# Optimizing a nanobody against an SMP-30/gluconolactonase-like protein

The target is an SMP-30/Gluconolactonase/LRE-like region domain-containing protein from Armatimonadota.

Target sequence: MGFLFGPDIAPELPLVAKFKAEEAIQGVAVDRDFFYAIDNDAIGKYERNTGRKVGVFRSTPQVPLIHMDGGMAMGGKLYCSHSNFPETPMVSSVEIFDARTLQHIGSQSFGLDAGSLVWVDWHDDSWWVCFGHYNGKGGEPGKPNTMTSLVRYDRDWRKRGGYTFPTDVVARWDGMTASGGIWGPDNVLYVTSHHAPEFYIFRLPRSGSVLELQRIVKSPAEGQGLAIDPAHRRLFQIQRKERAVYEFDLAPLLRR

Starting nanobody, numbered sequentially like the target: QVQLQESGGGLVQAGGSLRLSCAASGNISSIYRMGWYRQAPGKEREFVAGIYRSGSTYYADSVKGRFTISRDNAKNTVYLQMNSLKPEDTAVYYCAVSAWDYDDDDGLHEYWGQGTQVTVSS

The two are predicted to dock like this:
Amino acid sequence: MGFLFGPDIAPELPLVAKFKAEEAIQGVAVDRDFFYAIDNDAIGKYERNTGRKVGVFRSTPQVPLIHMDGGMAMGGKLYCSHSNFPETPMVSSVEIFDARTLQHIGSQSFGLDAGSLVWVDWHDDSWWVCFGHYNGKGGEPGKPNTMTSLVRYDRDWRKRGGYTFPTDVVARWDGMTASGGIWGPDNVLYVTSHHAPEFYIFRLPRSGSVLELQRIVKSPAEGQGLAIDPAHRRLFQIQRKERAVYEFDLAPLLRR
Amino acid sequence: QVQLQESGGGLVQAGGSLRLSCAASGNISSIYRMGWYRQAPGKEREFVAGIYRSGSTYYADSVKGRFTISRDNAKNTVYLQMNSLKPEDTAVYYCAVSAWDYDDDDGLHEYWGQGTQVTVSS
Repeated sequence: MGFLFGPDIAPELPLVAKFKAEEAIQGVAVDRDFFYAIDNDAIGKYERNTGRKVGVFRSTPQVPLIHMDGGMAMGGKLYCSHSNFPETPMVSSVEIFDARTLQHIGSQSFGLDAGSLVWVDWHDDSWWVCFGHYNGKGGEPGKPNTMTSLVRYDRDWRKRGGYTFPTDVVARWDGMTASGGIWGPDNVLYVTSHHAPEFYIFRLPRSGSVLELQRIVKSPAEGQGLAIDPAHRRLFQIQRKERAVYEFDLAPLLRR
Repeated sequence: QVQLQESGGGLVQAGGSLRLSCAASGNISSIYRMGWYRQAPGKEREFVAGIYRSGSTYYADSVKGRFTISRDNAKNTVYLQMNSLKPEDTAVYYCAVSAWDYDDDDGLHEYWGQGTQVTVSS
């Protein structure tokens, strides 16, 4: 429980740039030289410094993806969350692309058990996968959005543990879920909701299974996927209404 | 609230051609795919042809080589060019559109036209 009388809410990070990106609907990933805007059925690849579009993946009958969300870039690959949202029972996978060519090269299935997969990251020799739950559309009876979970898997995708979010933070999500997430420097987790104009910083708990809220940060971006560059200098979020990727200076949030 | 306007059906002799059109309008954020289904009397509705936003197409085996699906992105319109028509192509043809409405619920929805009759005489 991070609150005694209400959370401390930090001001917006300095905005460095905005880039138009047609696919900036669900999420964003970033590597050294590129950012990747993620839509339900498409990924756009853009030069990081100029915002020039250099490639696109779109669904085909052979790769009929319907609901991608947050994703991440690592090792020349993109790992994108995928689900059947808003259909039930919830079906989830991580879809894997070659980052250079945007060719679909693999899929890790999670089936029906875990929830609606909304983002994936790699941290501390582990996969971290967030499974969303919803109070309304897209939700399953008896599984409110307080069941949103963060699950750790080893490198072979074997389940090794899980965490949940503090209920007073979930209460800010308007019946929706943690639609974006990425590990940052200093061993803290950055999380967005579906549409709130803020993001949350968590640490793993010293005991129990409830993530420990460290900070709430205002943002002009309204939820959905986010990314942090490999140098840990910039935070990227999407602004869906503008079909844009926003780049922020991460420095004010860094510990020294 | 998506509206589909179908046109182009009618009566044609075997071996002839028809072109169906379907224009989508209303509150559409993004179209995933568009396509055509048909239903002959006494039979279940069956898939005919589809086209993804990417331009990739797919067809039922019964129409491959005879039918061509295409689209006009500026008009949100899908076309079905039907050549070498046979009496067994006689059916009501339905336009179908799968699309997102980000102002509503972020979900993928399917919309159906009212259907247009195609009759192929011997």

All structures here are computed models, and whether a substitution strengthens, weakens or preserves binding was likewise judged by computation, not measured.

## Step 1: S29W

Ser29 lies in CDR1 of the nanobody. In the starting design its backbone hydrogen-bonds to the target's Arg243, while its small side chain adds little. The substitution puts a large aromatic ring there.

The modelled interface deteriorates, so Ser29 stays. The model does not settle on a trustworthy placement for Trp29, so its contacts cannot be read, and they offer no explanation for the result.

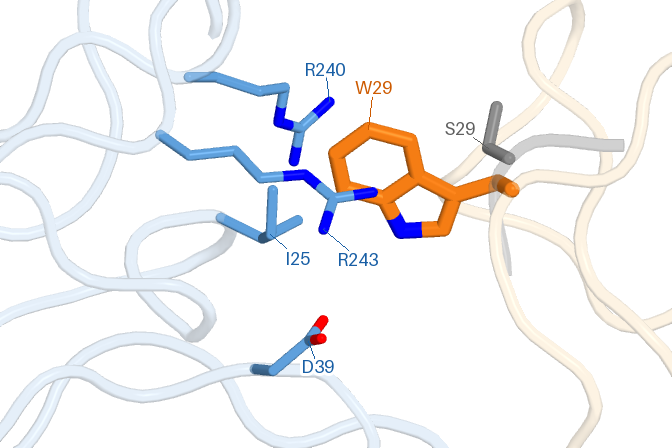
S29W in close-up, with the old side chain in gray, the new one in orange and target residues Ile25, Asp39, Arg240 and Arg243 in blue. Only one of the repeated predictions is pictured each time, with dashes for its possible hydrogen bonds; the text goes by what most predictions agree on, which may be fewer bonds.

## Step 2: D106F

Asp106, in CDR3, hydrogen-bonds to the target's His194 and forms a salt bridge with its Arg240. D106F exchanges this small, negatively charged side chain for a large, nonpolar aromatic one.

Predicted binding is weaker, and Asp106 is kept. No reliable arrangement emerges for Phe106. A likely reason is the lost negative charge: phenylalanine cannot form a salt bridge with Arg240.

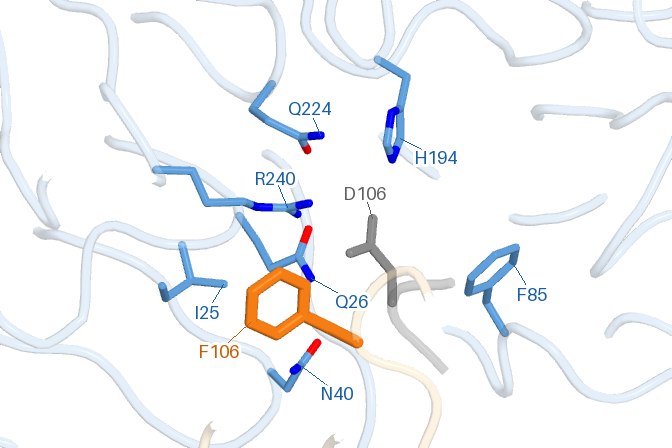
D106F in close-up, with target residues including Arg240, His194 and Phe85.

## Step 3: Y52R

Tyr52 sits in CDR2, where its ring rests against Thr60 and Pro61 in a target loop. Arginine is also long, but it is flexible and positively charged rather than aromatic.

Here the modelled interface deteriorates sharply, and the starting design remains the working design. The pose of Arg52 is too uncertain to interpret. The loss of a flat aromatic surface against Pro61 probably contributes.

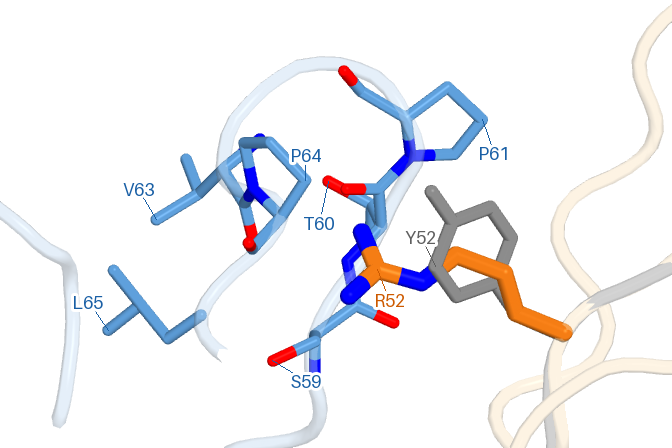
Y52R laid onto the earlier design's pose, near target residues Ser59, Thr60, Pro61 and Leu65.

## Step 4: D104P

Asp104 is in CDR3, just before two other aspartates. It makes no steady contact with the target. D104P removes its negative charge and introduces a compact, rigid, largely nonpolar residue.

This time predicted binding is stronger, and D104P is carried forward into the working design. Pro104 now lies against the target's Ile25 and Arg240. The gain plausibly comes from nonpolar surface meeting Ile25 where previously there was no steady contact.

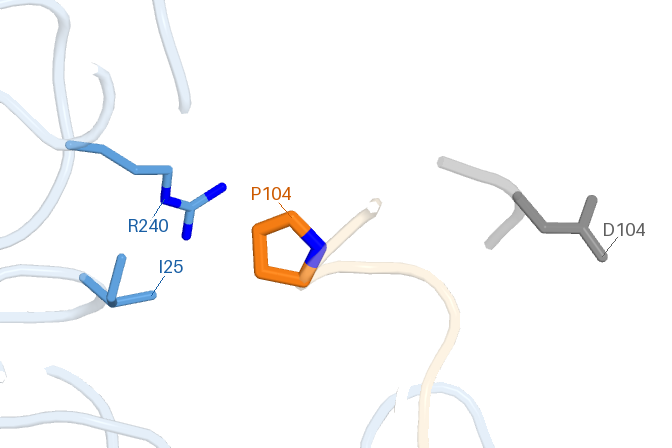
D104P in close-up beside target residues Ile25 and Arg240, with the old binder laid onto the new pose.

## Step 5: Y32R

Tyr32, in CDR1, packs against the target's Asp41, Ser59, Leu65 and Ile66. Its side chain also hydrogen-bonds to the backbone of Pro64 and Leu65. Arginine can still form hydrogen bonds, but it replaces the ring with a flexible, charged chain.

The result is a much weaker predicted interface, so Tyr32 is retained. Arg32 has no dependable placement in the model. Losing the aromatic surface that met Leu65 and Ile66 is a reasonable explanation.

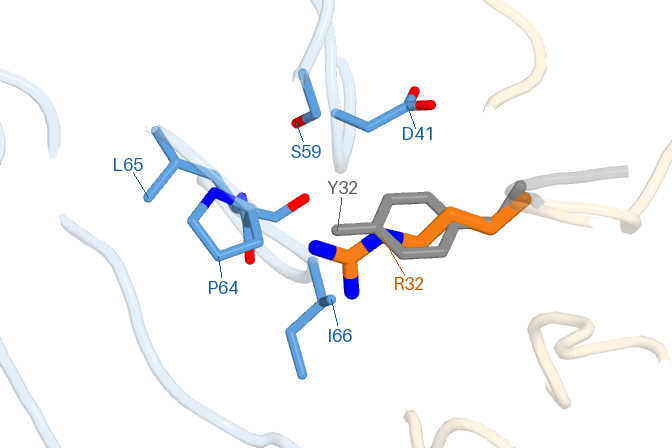
Y32R laid onto the earlier design's pose, near target residues Asp41, Pro64, Leu65 and Ile66.

## Step 6: S54L

Ser54, in CDR2, packs against the target's Arg58, and its side chain hydrogen-bonds to the backbone of Ser59. Leucine is larger and wholly nonpolar.

Predicted binding becomes far weaker, and the substitution is dropped. Leu54 still touches Arg58 but loses the hydrogen bond to Ser59. Elsewhere, the binder's Arg53 loses its salt bridge with the target's Glu22, although Asp103 gains one with Lys137 and the backbone of Pro104 gains a hydrogen bond to Asn40. A bulky nonpolar side chain probably suits the charged surroundings of Arg58 poorly.

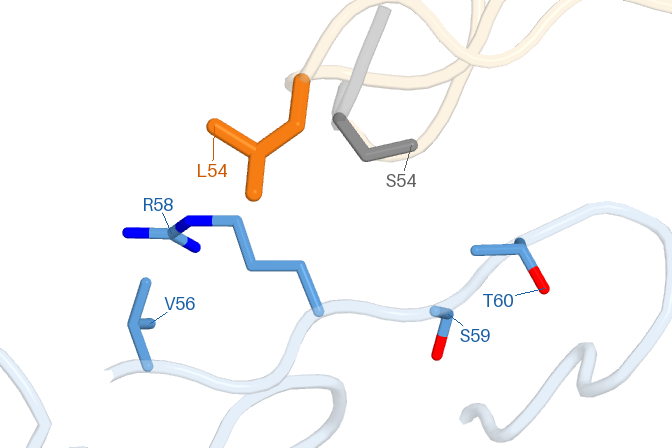
S54L in close-up, with target residues Val56, Arg58, Ser59 and Thr60.

## Step 7: Y58W

Tyr58, also in CDR2, packs against the target's Pro61. Tryptophan keeps the aromatic character but is bulkier and lacks tyrosine's hydroxyl group.

The modelled interface deteriorates, and Tyr58 stays in the working design. Trp58 still rests on Pro61, so the listed contacts do not account for the loss; the extra bulk may simply fit less well.

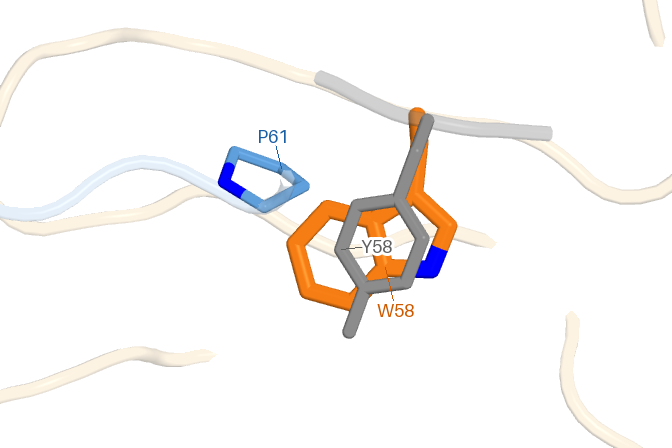
Y58W in close-up against target residue Pro61.

## Step 8: Y32F

Position 32 is tested again. Tyr32 still packs against Asp41, Ser59, Leu65 and Ile66 and hydrogen-bonds to the backbone of Pro64 and Leu65. Phenylalanine preserves the ring and removes only the hydroxyl.

Even so, predicted binding is far weaker, and Tyr32 remains. The model gives no firm position for Phe32. Since the hydroxyl is the only group removed, its lost hydrogen bonding is the likely cause.

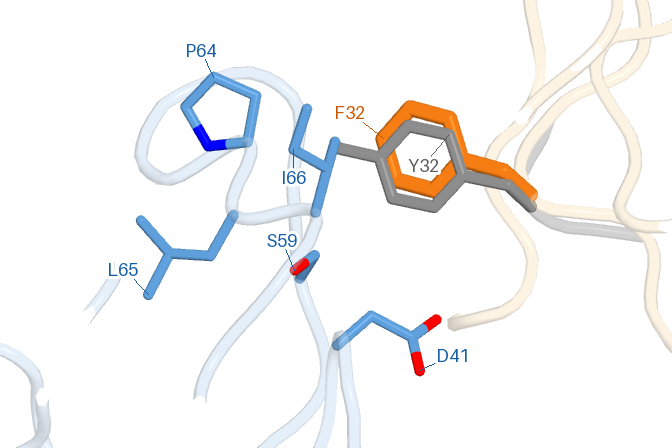
Y32F laid onto the earlier design's pose, near target residues Asp41, Pro64, Leu65 and Ile66.

## Step 9: S29W

The substitution from the first step is now made in a design that carries Pro104. In this background Ser29 makes no steady contact with the target.

The modelled interface improves, and S29W joins D104P in the working design. Trp29 packs against Ile25 and Arg243. Tyr52 also gains packing on Ser59, the Pro104 backbone hydrogen-bonds to Asn40, and Asp105 hydrogen-bonds to Gln26. The large ring probably helps by covering Ile25, and the contrast with the first step suggests that its value depends on Pro104.

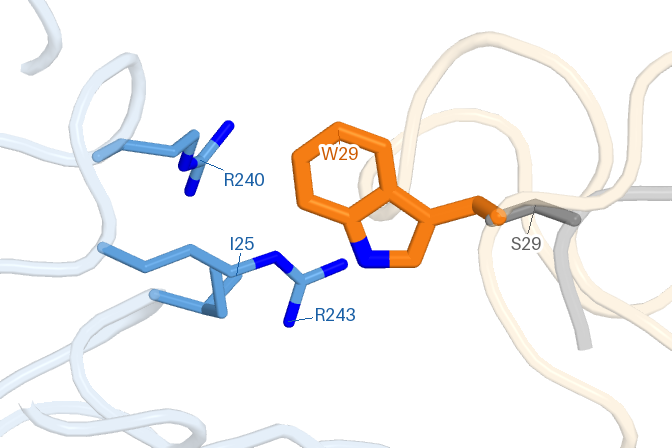
S29W in the Pro104 background, with target residues Ile25, Arg240 and Arg243.

## Step 10: D105L

Asp105 is at the center of a dense set of CDR3 contacts. It forms a salt bridge with the target's Arg240, hydrogen-bonds to Gln26 and His194, and packs against Phe85, while its backbone hydrogen-bonds to Lys137. Leucine is similar in size but uncharged.

Predicted binding drops greatly, and Asp105 is kept. Leu105 cannot be placed with confidence. The probable reason is that leucine can supply neither the negative charge nor the side-chain hydrogen bonds.

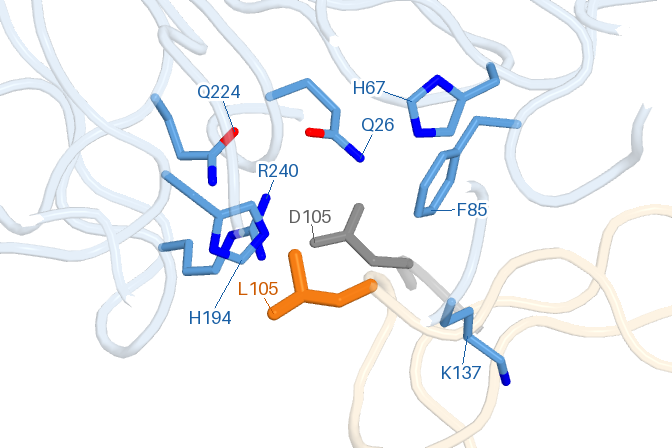
D105L in close-up, with target residues including Gln26, Phe85, His194 and Arg240.

## Step 11: Y32I

Isoleucine now replaces Tyr32, whose ring packs against Asp41, Ser59 and Ile66 and whose side chain hydrogen-bonds to the backbone of Pro64 and Leu65. The newcomer is nonpolar, but has neither ring nor hydroxyl.

The modelled interface is much worse, and the working design does not change. Ile32 has no well-defined pose. Nonpolar character alone seems not to replace tyrosine's combination of aromatic surface and hydrogen bonding.

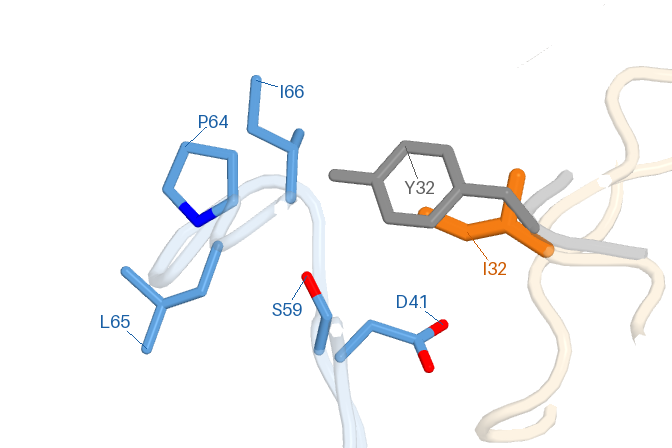
Y32I in close-up, with target residues Asp41, Pro64, Leu65 and Ile66.

## Step 12: S54G

Ser54 again packs against Arg58 and hydrogen-bonds through its side chain to the backbone of Ser59. Glycine takes away the side chain altogether.

Predicted binding is stronger, and S54G is added to the working design, which now carries D104P + S29W + S54G. Gly54 makes only marginal contact with Arg58, and the hydrogen bond to Ser59 is gone. The contacts therefore do not explain the gain, though it fits the idea that bulk is unwelcome here.

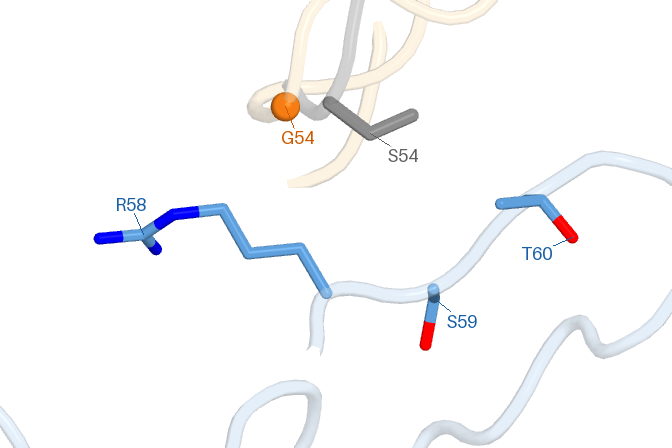
S54G in close-up, with target residues Arg58, Ser59 and Thr60.

## Step 13: W100L

Trp100, in CDR3, lays its broad ring system against the target's Asn40 and Asp41. Leucine remains nonpolar but offers a much smaller surface and no aromatic ring.

The modelled interface deteriorates badly, so Trp100 stays. Leu100 is not placed reliably. The likely loss is the large aromatic surface.

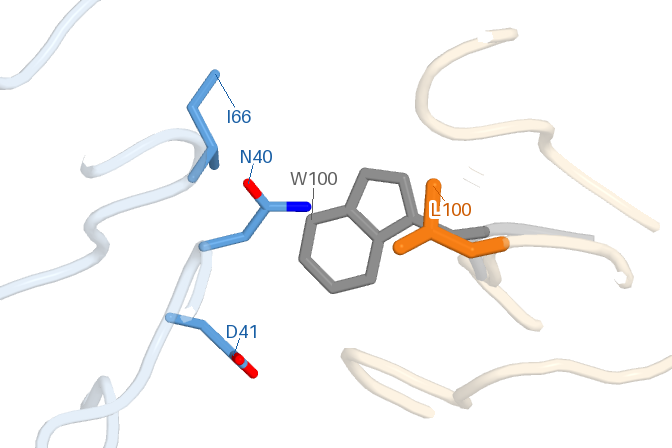
W100L laid onto the earlier design's pose, near target residues Asn40, Asp41 and Ile66.

## Step 14: T57P

Thr57 is in CDR2, at the margin of the interface, where it only grazes the target's Pro61. Proline is more rigid and cannot offer threonine's hydroxyl.

Predicted binding is essentially unchanged, and the working design keeps Thr57. Pro57 has the same slight contact with Pro61, which may be why the exchange matters so little.

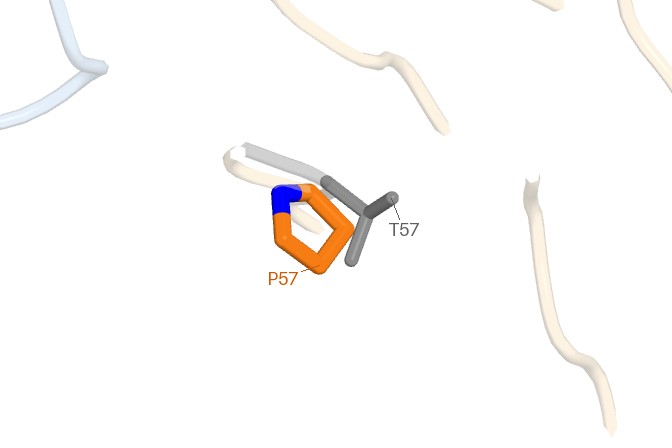
T57P in close-up, with no target residue near enough to be drawn.

## Step 15: L108T

Leu108, toward the end of CDR3, packs against the target's Ile66. Threonine is smaller and carries a polar hydroxyl.

The outcome is a far weaker predicted interface, and Leu108 is retained. Thr108 lacks a confident placement. Threonine probably provides too little nonpolar surface to match Ile66.

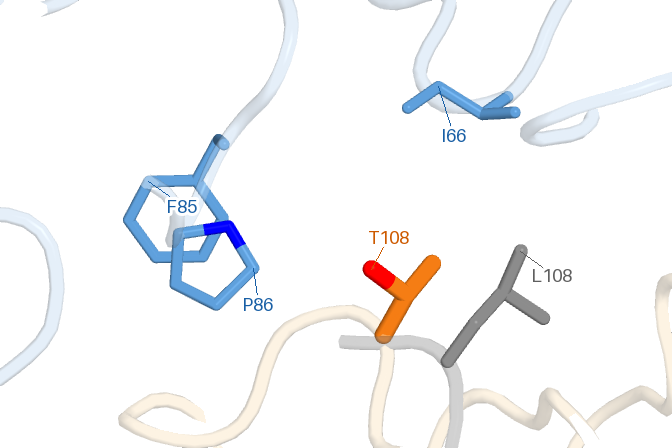
L108T in close-up, with target residues Ile66, Phe85 and Pro86.

## Step 16: Y32R

Arginine is tried once more at position 32, now alongside Trp29, Gly54 and Pro104. Tyr32 has its familiar role: packing on Asp41, Ser59, Leu65 and Ile66, and side-chain hydrogen bonds to the backbone of Pro64 and Leu65.

Predicted binding is again much weaker, and Tyr32 remains. This time the contacts can be read: Arg32 keeps both hydrogen bonds but packs only on Ile66. Asp105 also loses its hydrogen bond to Gln26, and Leu108 its packing on Ile66. Hydrogen bonding without the aromatic ring appears insufficient.

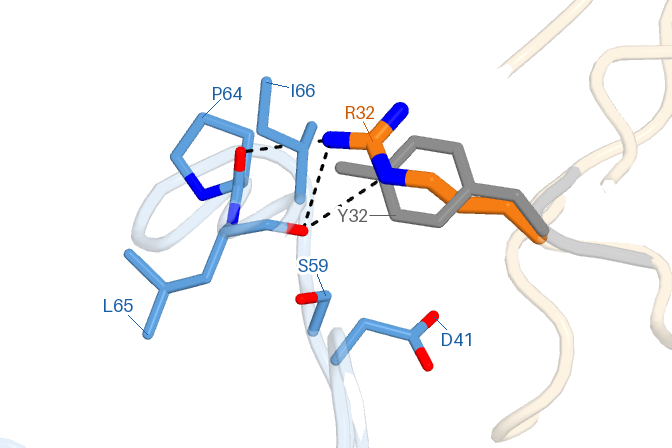
Y32R in the later background, with target residues Asp41, Ser59, Pro64, Leu65 and Ile66.

## Step 17: D105E

Asp105 still forms its salt bridge with Arg240, hydrogen-bonds to Gln26 and His194, packs on Phe85 and makes a backbone hydrogen bond to Lys137. Glutamate has the same charge on a slightly longer side chain.

The modelled interface deteriorates, and Asp105 stays. Glu105 keeps most of these contacts and adds packing on Arg240, but loses the hydrogen bond to His194. The extra length is probably a poor fit in this crowded spot.

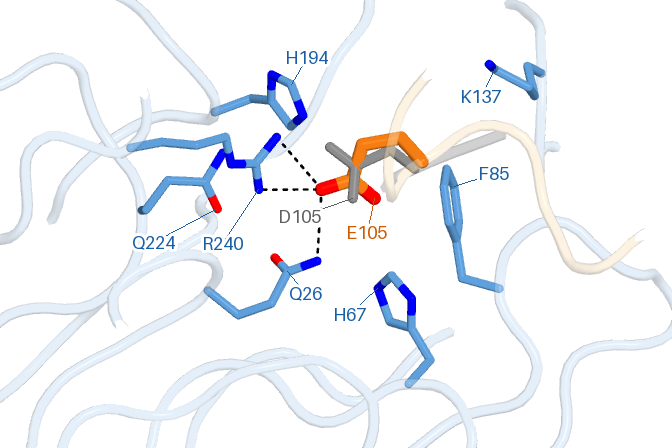
D105E in close-up, with target residues including Gln26, Phe85, His194 and Arg240.

## The final design

The best design overall is the one reached in step 12, D104P + S29W + S54G. Its predicted binding is far stronger than that of the starting nanobody.

Final nanobody sequence: QVQLQESGGGLVQAGGSLRLSCAASGNIWSIYRMGWYRQAPGKEREFVAGIYRGGSTYYADSVKGRFTISRDNAKNTVYLQMNSLKPEDTAVYYCAVSAWDYDPDDGLHEYWGQGTQVTVSS

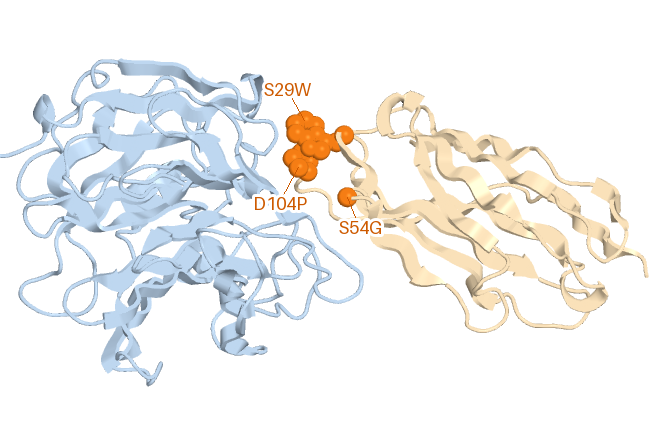
The whole final complex, with the target in pale blue, the binder in pale orange and the side chains that differ from the start shown as orange spheres.

## What this target wants from a binder

The predictions favor a binder that meets the target's loops with aromatic surface and its basic residues with precisely sized acids. Tyr32 is the most thoroughly tested position: phenylalanine, isoleucine and arginine all fare far worse, which suggests that ring and hydroxyl are needed together. Trp100 and Tyr52 also appear to need their aromatic surfaces, though each was tested with only one replacement. Tyr58 is preferred to the bulkier tryptophan, and Leu108 should stay nonpolar to meet Ile66.

In CDR3, aspartate is favored at 105, where both leucine and the longer glutamate do worse. Asp106 also appears valuable, though it was tested only in the starting design; in the final model it forms a salt bridge with Lys137. At 104, by contrast, proline is preferred to aspartate, so more negative charge is not automatically better.

Trp29 is favored only together with Pro104, a reminder that a substitution can fail in one background and help in another. Position 54 should stay small: glycine is preferred to serine, and leucine is strongly disfavored, although the contacts do not explain glycine's advantage. Position 57 tolerates change, but offers little to gain from proline. Above all, the predictions advise against giving up the aromatic ring at 32, 52 or 100, or the negative charge at 105.